# Side-chain replacements in a minibinder against a Bacteroidota sugar epimerase

Target, the sugar epimerase: MDIPRIIEGGKYTDERGALFYNNDFVLQNIRRIYCLENTDTELIRGWTGHKIERRWFSAICGSFILRLIKINDWENPAEDSDILEFELNADKLDVLYMPAGYASAIQANERNSKLMIMVDHLLGEVEDDYRFQINYFKKLLR

Starting minibinder, 76 residues: GGPTLEQQLEEAQQQQQMQFMKLVEVMPAMNEAGNGKSSKALDKAFDEAMDAFQKANQKYVEVAEELKEAQKKKNQ

The site spanned strands and loops of the target, where Phe20, Phe25, Leu27, Ile33, Ile60, Leu93 and Met116 formed a hydrophobic surface, with accessible backbone groups and Arg31 nearby. The binder laid two helices against it. Every structure and binding verdict here was computed rather than measured. Each trial modified the parent, the best design up to that point.

## Trial 1: Q16F+V24T

Q16F+V24T was predicted to be strongly destabilizing for binding. In the parent, Gln16 hydrogen-bonded to the backbone of target Leu27, and Val24 lay against target Phe20 and Leu93. The variant could not be placed reliably; losing the amide or adding a hydroxyl among hydrophobic groups may have been responsible.

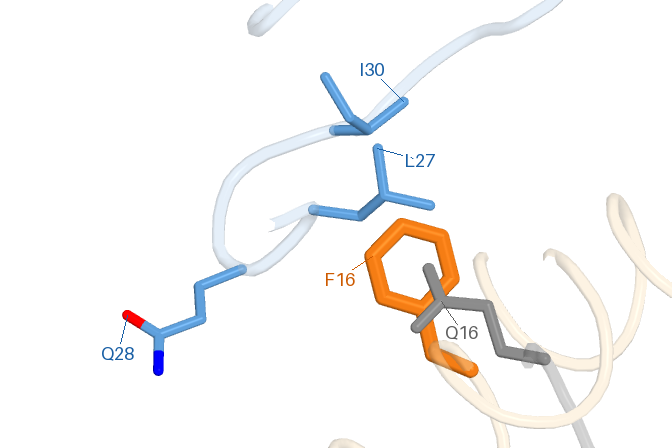
Q16F, with the old side chain gray, the new one orange, and target Leu27, Gln28 and Ile30 blue. Each close-up shows one of several predicted models, with close polar atoms joined by dashes; the text goes by what most predictions agree on, which may be fewer bonds.

## Trial 2: P28M+V61A

The P28M+V61A variant was expected to lose affinity. Binder Pro28 had rested on target Phe20, and binder Val61 on target Arg31. With no dependable model of the new complex, the cause remained open.

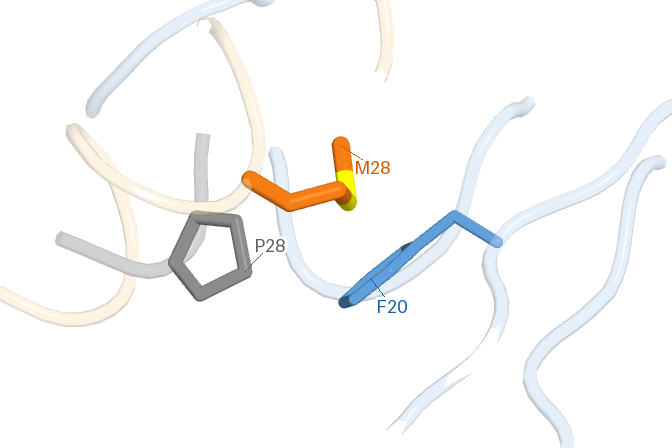
P28M beside target Phe20.

## Trial 3: Q17Y

Versus the parent, Q17Y was modelled as a far weaker binder. Binder Gln17 had only grazed target Leu27, and the variant's placement was uncertain, so the contacts did not explain the loss.

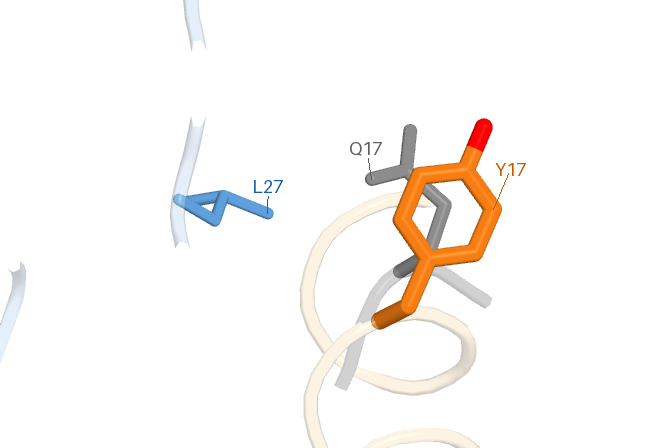
Q17Y beside target Leu27.

## Trial 4: F53Y

The computed verdict on F53Y was a large loss of binding. Binder Phe53 had nestled among target Leu27, Ile33 and Met116. No reliable pose emerged, but the added hydroxyl plausibly lacked room or a polar partner there.

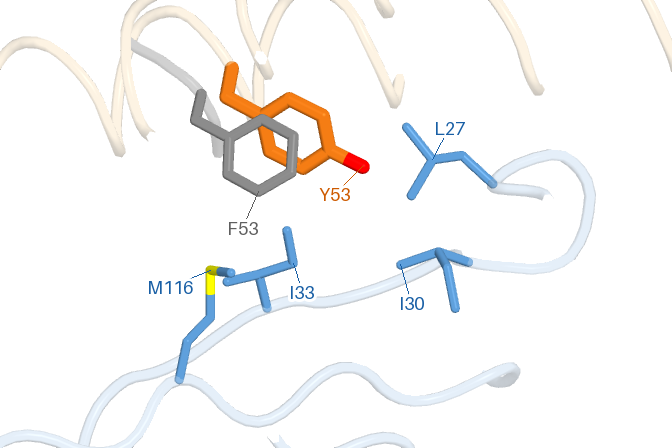
F53Y among target Leu27, Ile30, Ile33 and Met116.

## Trial 5: V24L+V61A

V24L+V61A was predicted to lose much affinity. It enlarged the side chain facing target Phe20 and Leu93 and trimmed the one facing target Arg31. Crowding and lost packing were both possible, but the complex was too uncertain to tell.

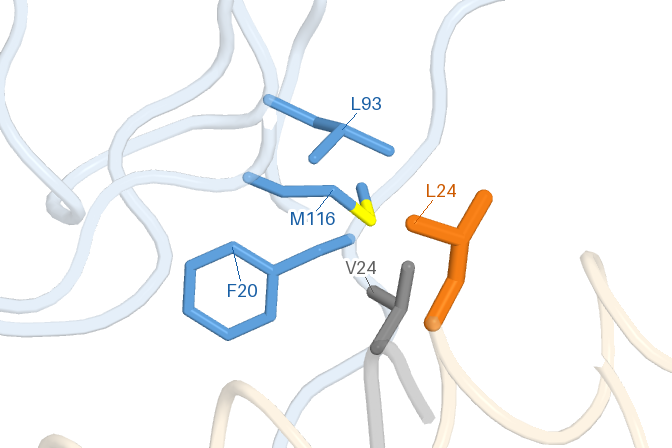
V24L near target Phe20, Leu93 and Met116.

## Trial 6: N57T

Against the parent, N57T was computed to be by far the stronger binder. Binder Asn57 had hydrogen-bonded to the backbone of target Ile30 and Arg31, whereas threonine simply leaned on that arginine. Elsewhere, binder Gln13, Gln16 and Gln17 gained bonds to the target backbone at Leu27, Ile30 and Phe25, respectively, although binder Gln16 and Asn31 gave up earlier ones. The compact threonine may have let the first helix settle more favorably. N57T was carried forward.

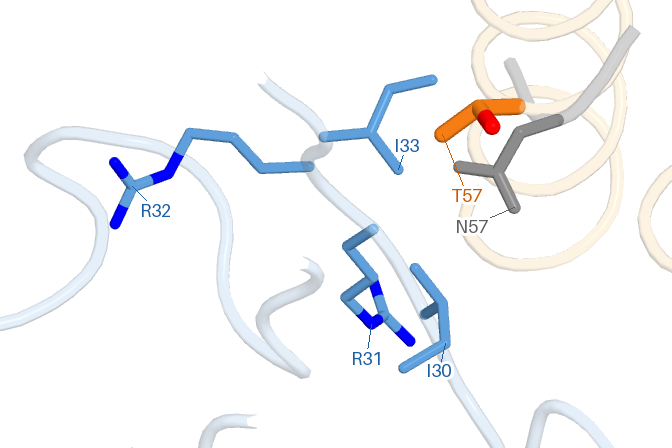
N57T alongside target Ile30, Arg31, Arg32 and Ile33.

## Trial 7: Q13K+E25G

Q13K+E25G was modelled as strongly destabilizing for binding. Lysine touched target Gln28 in place of the bond to target Leu27, and binder Gln17 lost its bonds to the target backbone. Binder position 25 made no lasting contact either way, though glycine can weaken a helix.

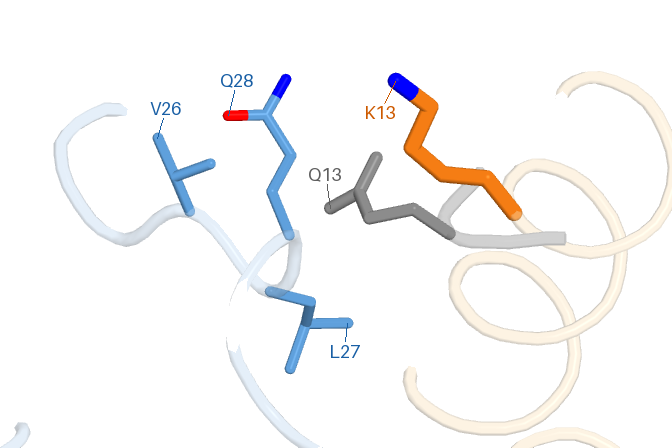
Q13K near target Val26, Leu27 and Gln28.

## Trial 8: F53R

F53R was expected to lower affinity sharply. The parent's ring had contacted target Leu27, Ile33, Met116 and Met118. The variant had no trustworthy pose; burying a charge among these nonpolar groups was presumably costly.

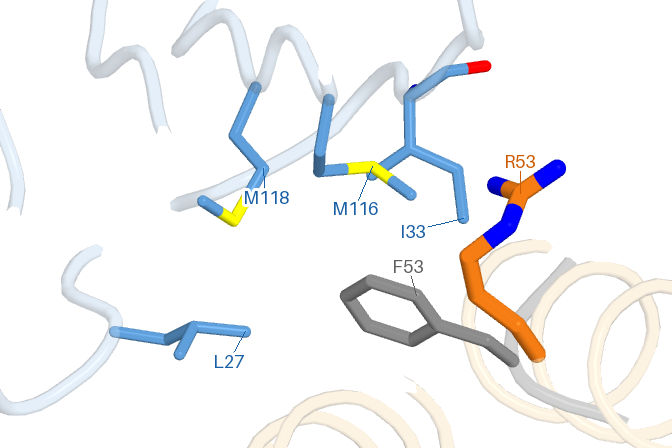
F53R laid onto the parent's pose, with target Leu27, Ile33, Met116 and Met118.

## Trial 9: Q17L+V24L

Relative to the parent, Q17L+V24L was predicted to bind far more weakly. Leucine could not reproduce the hydrogen bonds from binder Gln17 to the backbone of target Phe25 and Leu27, while V24L added bulk toward target Phe20 and Leu93. The pose was unresolved, and either replacement could have contributed.

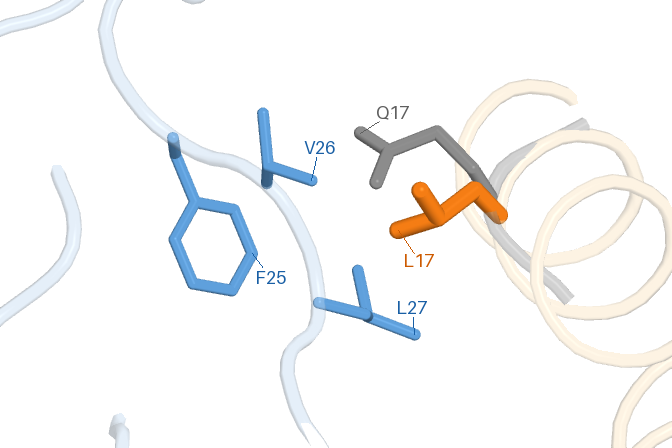
Q17L laid onto the parent's pose, with target Phe25, Val26 and Leu27.

## Trial 10: P28E

P28E was computed to destabilize binding severely. Glutamate kept proline's contacts with target Ala18 and Phe20, yet binder Gln13, Gln16 and Gln17 each lost a bond to the target backbone. The effect seemed to travel along the helix.

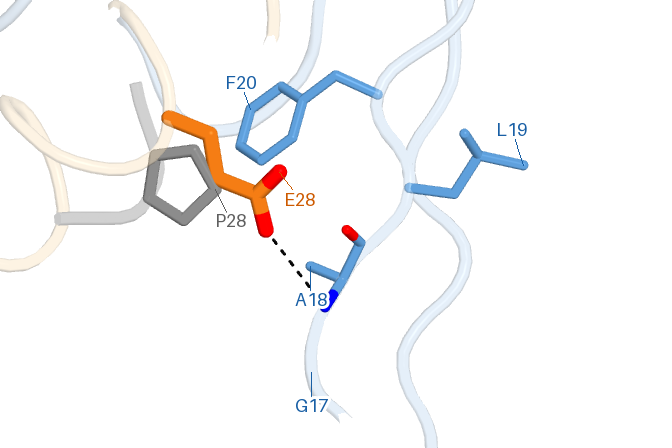
P28E beside target Gly17, Ala18, Leu19 and Phe20.

## Trial 11: P28W

The P28W variant was expected to lose much of its affinity. Tryptophan touched target Phe20 but not Ala18, and the same glutamine bonds disappeared. Proline's compact ring, or its influence on helix shape, may have kept those distant residues aligned.

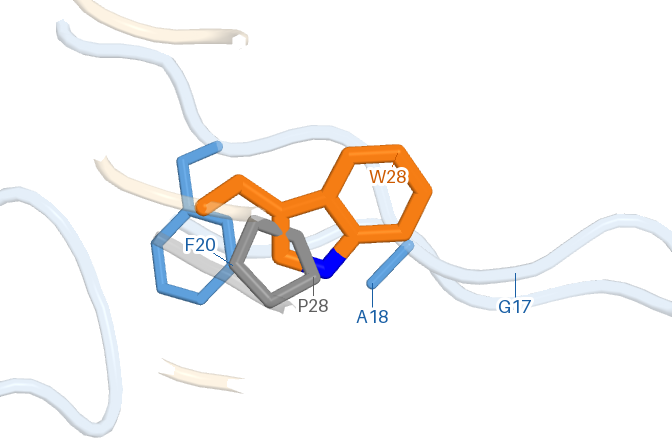
P28W beside target Gly17, Ala18 and Phe20.

## Trial 12: F20I+N35T

Versus the parent, F20I+N35T was modelled as much the weaker binder. Binder Phe20 had reached target Phe25, Leu27, Leu93 and Met118, while binder Asn35 merely brushed the target around Arg111. Losing the ring seemed the likelier cause, but it was not tested alone and no reliable pose emerged.

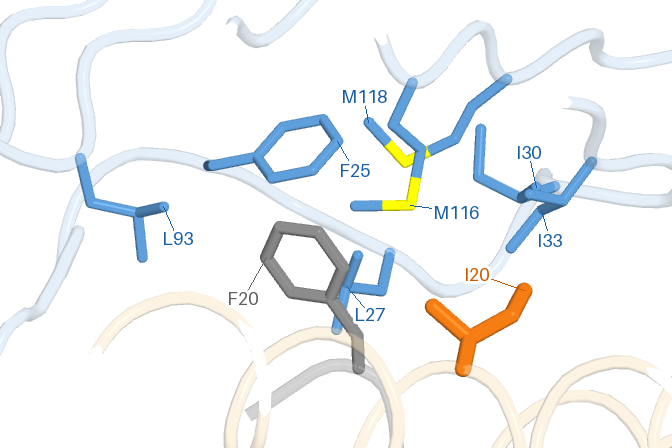
F20I among target Phe25, Leu27, Leu93, Met116 and Met118.

## Trial 13: M50V+V61Y

The predicted verdict on M50V+V61Y was a large loss of binding. At binder position 50, the shorter valine retained target Ile33 but no longer reached Tyr34 or Met116. Binder Tyr61 preserved the contacts with target Arg31 and Leu122. Binder Gln13 and Gln17 also lost their bonds to the target backbone.

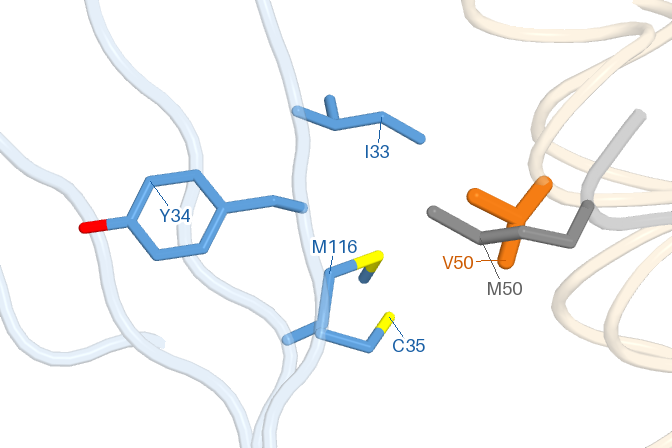
M50V near target Ile33, Tyr34, Cys35 and Met116.

## Trial 14: M27V

M27V was computed to lose affinity. Binder Met27 had spanned target Phe20, Ile60 and Ala90; valine met target Ile60 and Leu93. A long, flexible side chain apparently covered this patch better than a short, branched one.

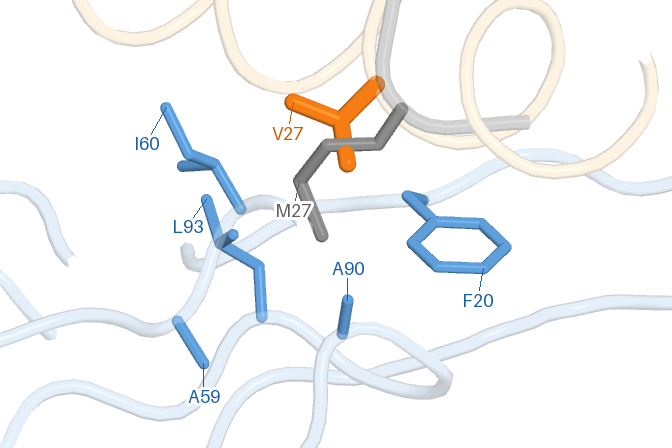
M27V among target Phe20, Ile60, Ala90 and Leu93.

## Trial 15: F53L+E65D

Compared with the parent, F53L+E65D was predicted to be the stronger binder. Leucine stayed nonpolar but kept only target Ile33 of the ring's partners, and aspartate preserved the salt bridge to target Arg31. Binder Phe20 regained target Met116, and binder Tyr60 bonded to the backbone of target Asn29, while some other contacts lapsed. The smaller side chains may together have eased the fit. Both were carried forward.

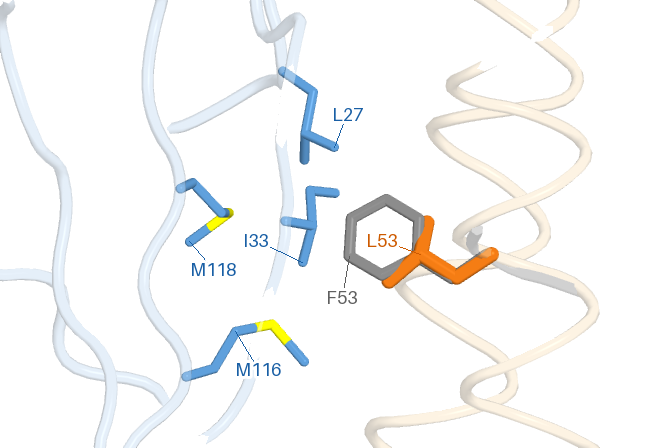
F53L among target Leu27, Ile33, Met116 and Met118.

## Trial 16: Q16V+D65A

Q16V+D65A was modelled as severely destabilizing for binding. Valine still touched target Leu27 but could not bond to the backbone of target Ile30, and alanine abolished the salt bridge to target Arg31. Binder Gln13 and Gln17 lost hydrogen bonds too. Neither replacement could be singled out.

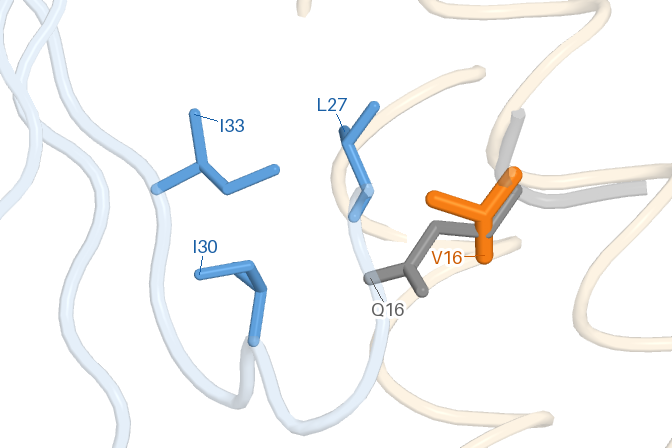
Q16V near target Leu27, Ile30 and Ile33.

## Trial 17: M30L+N35P

The M30L+N35P variant was expected to gain affinity. Binder Met30 had contacted target Cys61 and Lys114, whereas leucine only skimmed the surface. In the binder's loop, however, Pro35 settled against target Cys61, Glu110 and Asn112, where asparagine had made little contact. Proline may also have stiffened the loop, though its contribution was not isolated. Both replacements were kept.

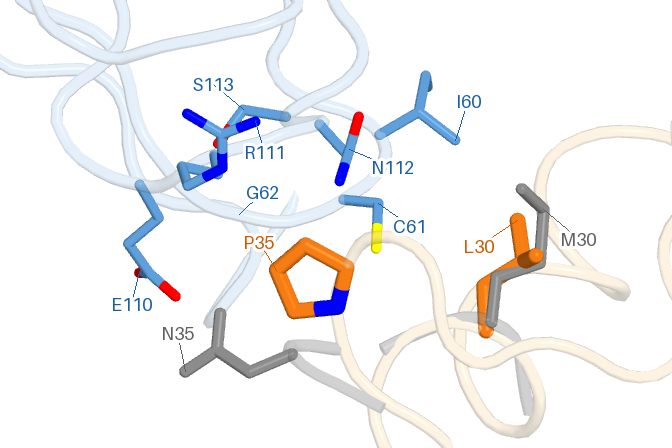
N35P and M30L near target Ile60, Cys61, Glu110 and Asn112, with the old binder laid onto the new pose.

## Trial 18: Q16M+D65P

Against the parent, Q16M+D65P was computed to bind far more weakly. Methionine lay against target Leu27 and Ile30 without glutamine's hydrogen bond. Proline removed a possible repulsion from target Glu125, but also the salt bridge to target Arg31, and may have distorted the second helix. Binder Gln13 and Gln17 lost their bonds to target Leu27.

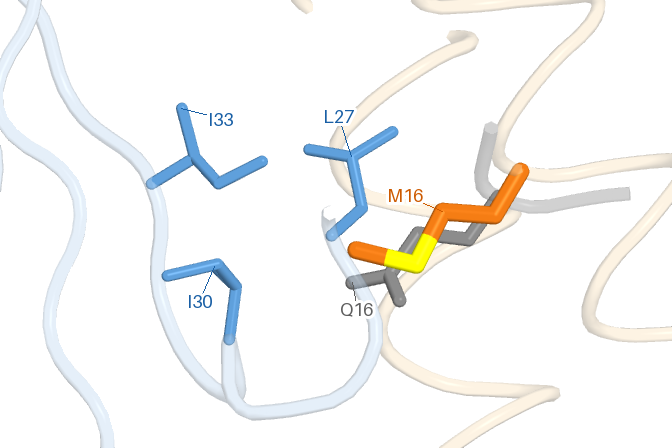
Q16M near target Leu27, Ile30 and Ile33.

## Trial 19: Q13V+N31W

Q13V+N31W was predicted to be about neutral for binding. Valine gave up the bond to target Leu27. Tryptophan traded a bond to the backbone of target Ala90 for broader packing across target Lys11, Phe20, Ala90 and Asp91. A gain may have offset a loss, and the parent was retained.

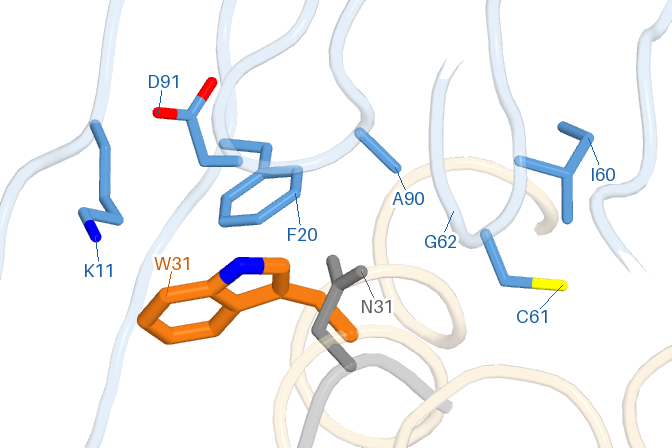
N31W among target Lys11, Phe20, Ala90 and Asp91.

## The final design: M30L+N35P+F53L+N57T+E65D

The best design came from trial 17 and was predicted to bind far more strongly than the starting one, with a confidently modelled interface.

Final sequence: GGPTLEQQLEEAQQQQQMQFMKLVEVMPALNEAGPGKSSKALDKAFDEAMDALQKATQKYVEVADELKEAQKKKNQ

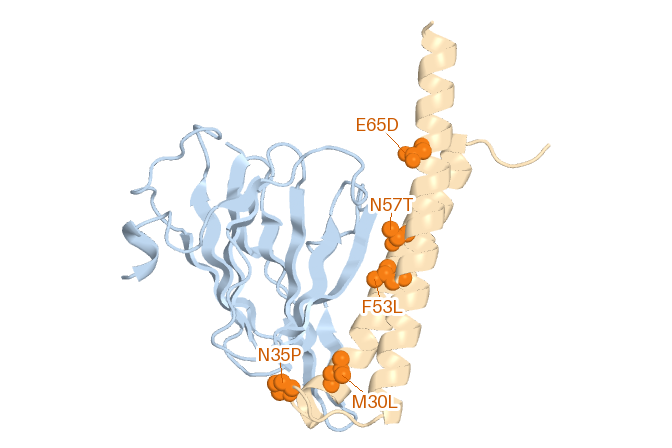
The final complex, with the target pale blue, the binder pale orange and the side chains that differ from the start as orange spheres.

## What the target wanted from a binder

The predictions favored a hydrophobic center flanked by polar contacts. On the binder's first helix, this meant aromatic Phe20, compact Val24 and Pro28, and long Met27 against the nonpolar surface, with glutamines at 16 and 17 bonding to the backbone of the target's loop. Binder Gln13 joined that network, although valine was tolerated there alongside N31W.

On the second helix, the models preferred threonine to asparagine at 57, the only gain traced to a single replacement. They also favored nonpolar side chains at binder positions 50 and 53, and an acid at 65 facing target Arg31. Binder Leu53 with Asp65, and Leu30 with Pro35, were supported only as pairs.

The predictions argued against a hydroxyl or positive charge at binder position 53, tyrosine at 17, valine at 27, and replacing Pro28. Paired changes also cautioned against nonpolar substitutes for binder Gln16 or Gln17. Several disfavored variants kept their local packing while losing distant hydrogen bonds, so each replacement was best judged across the whole interface.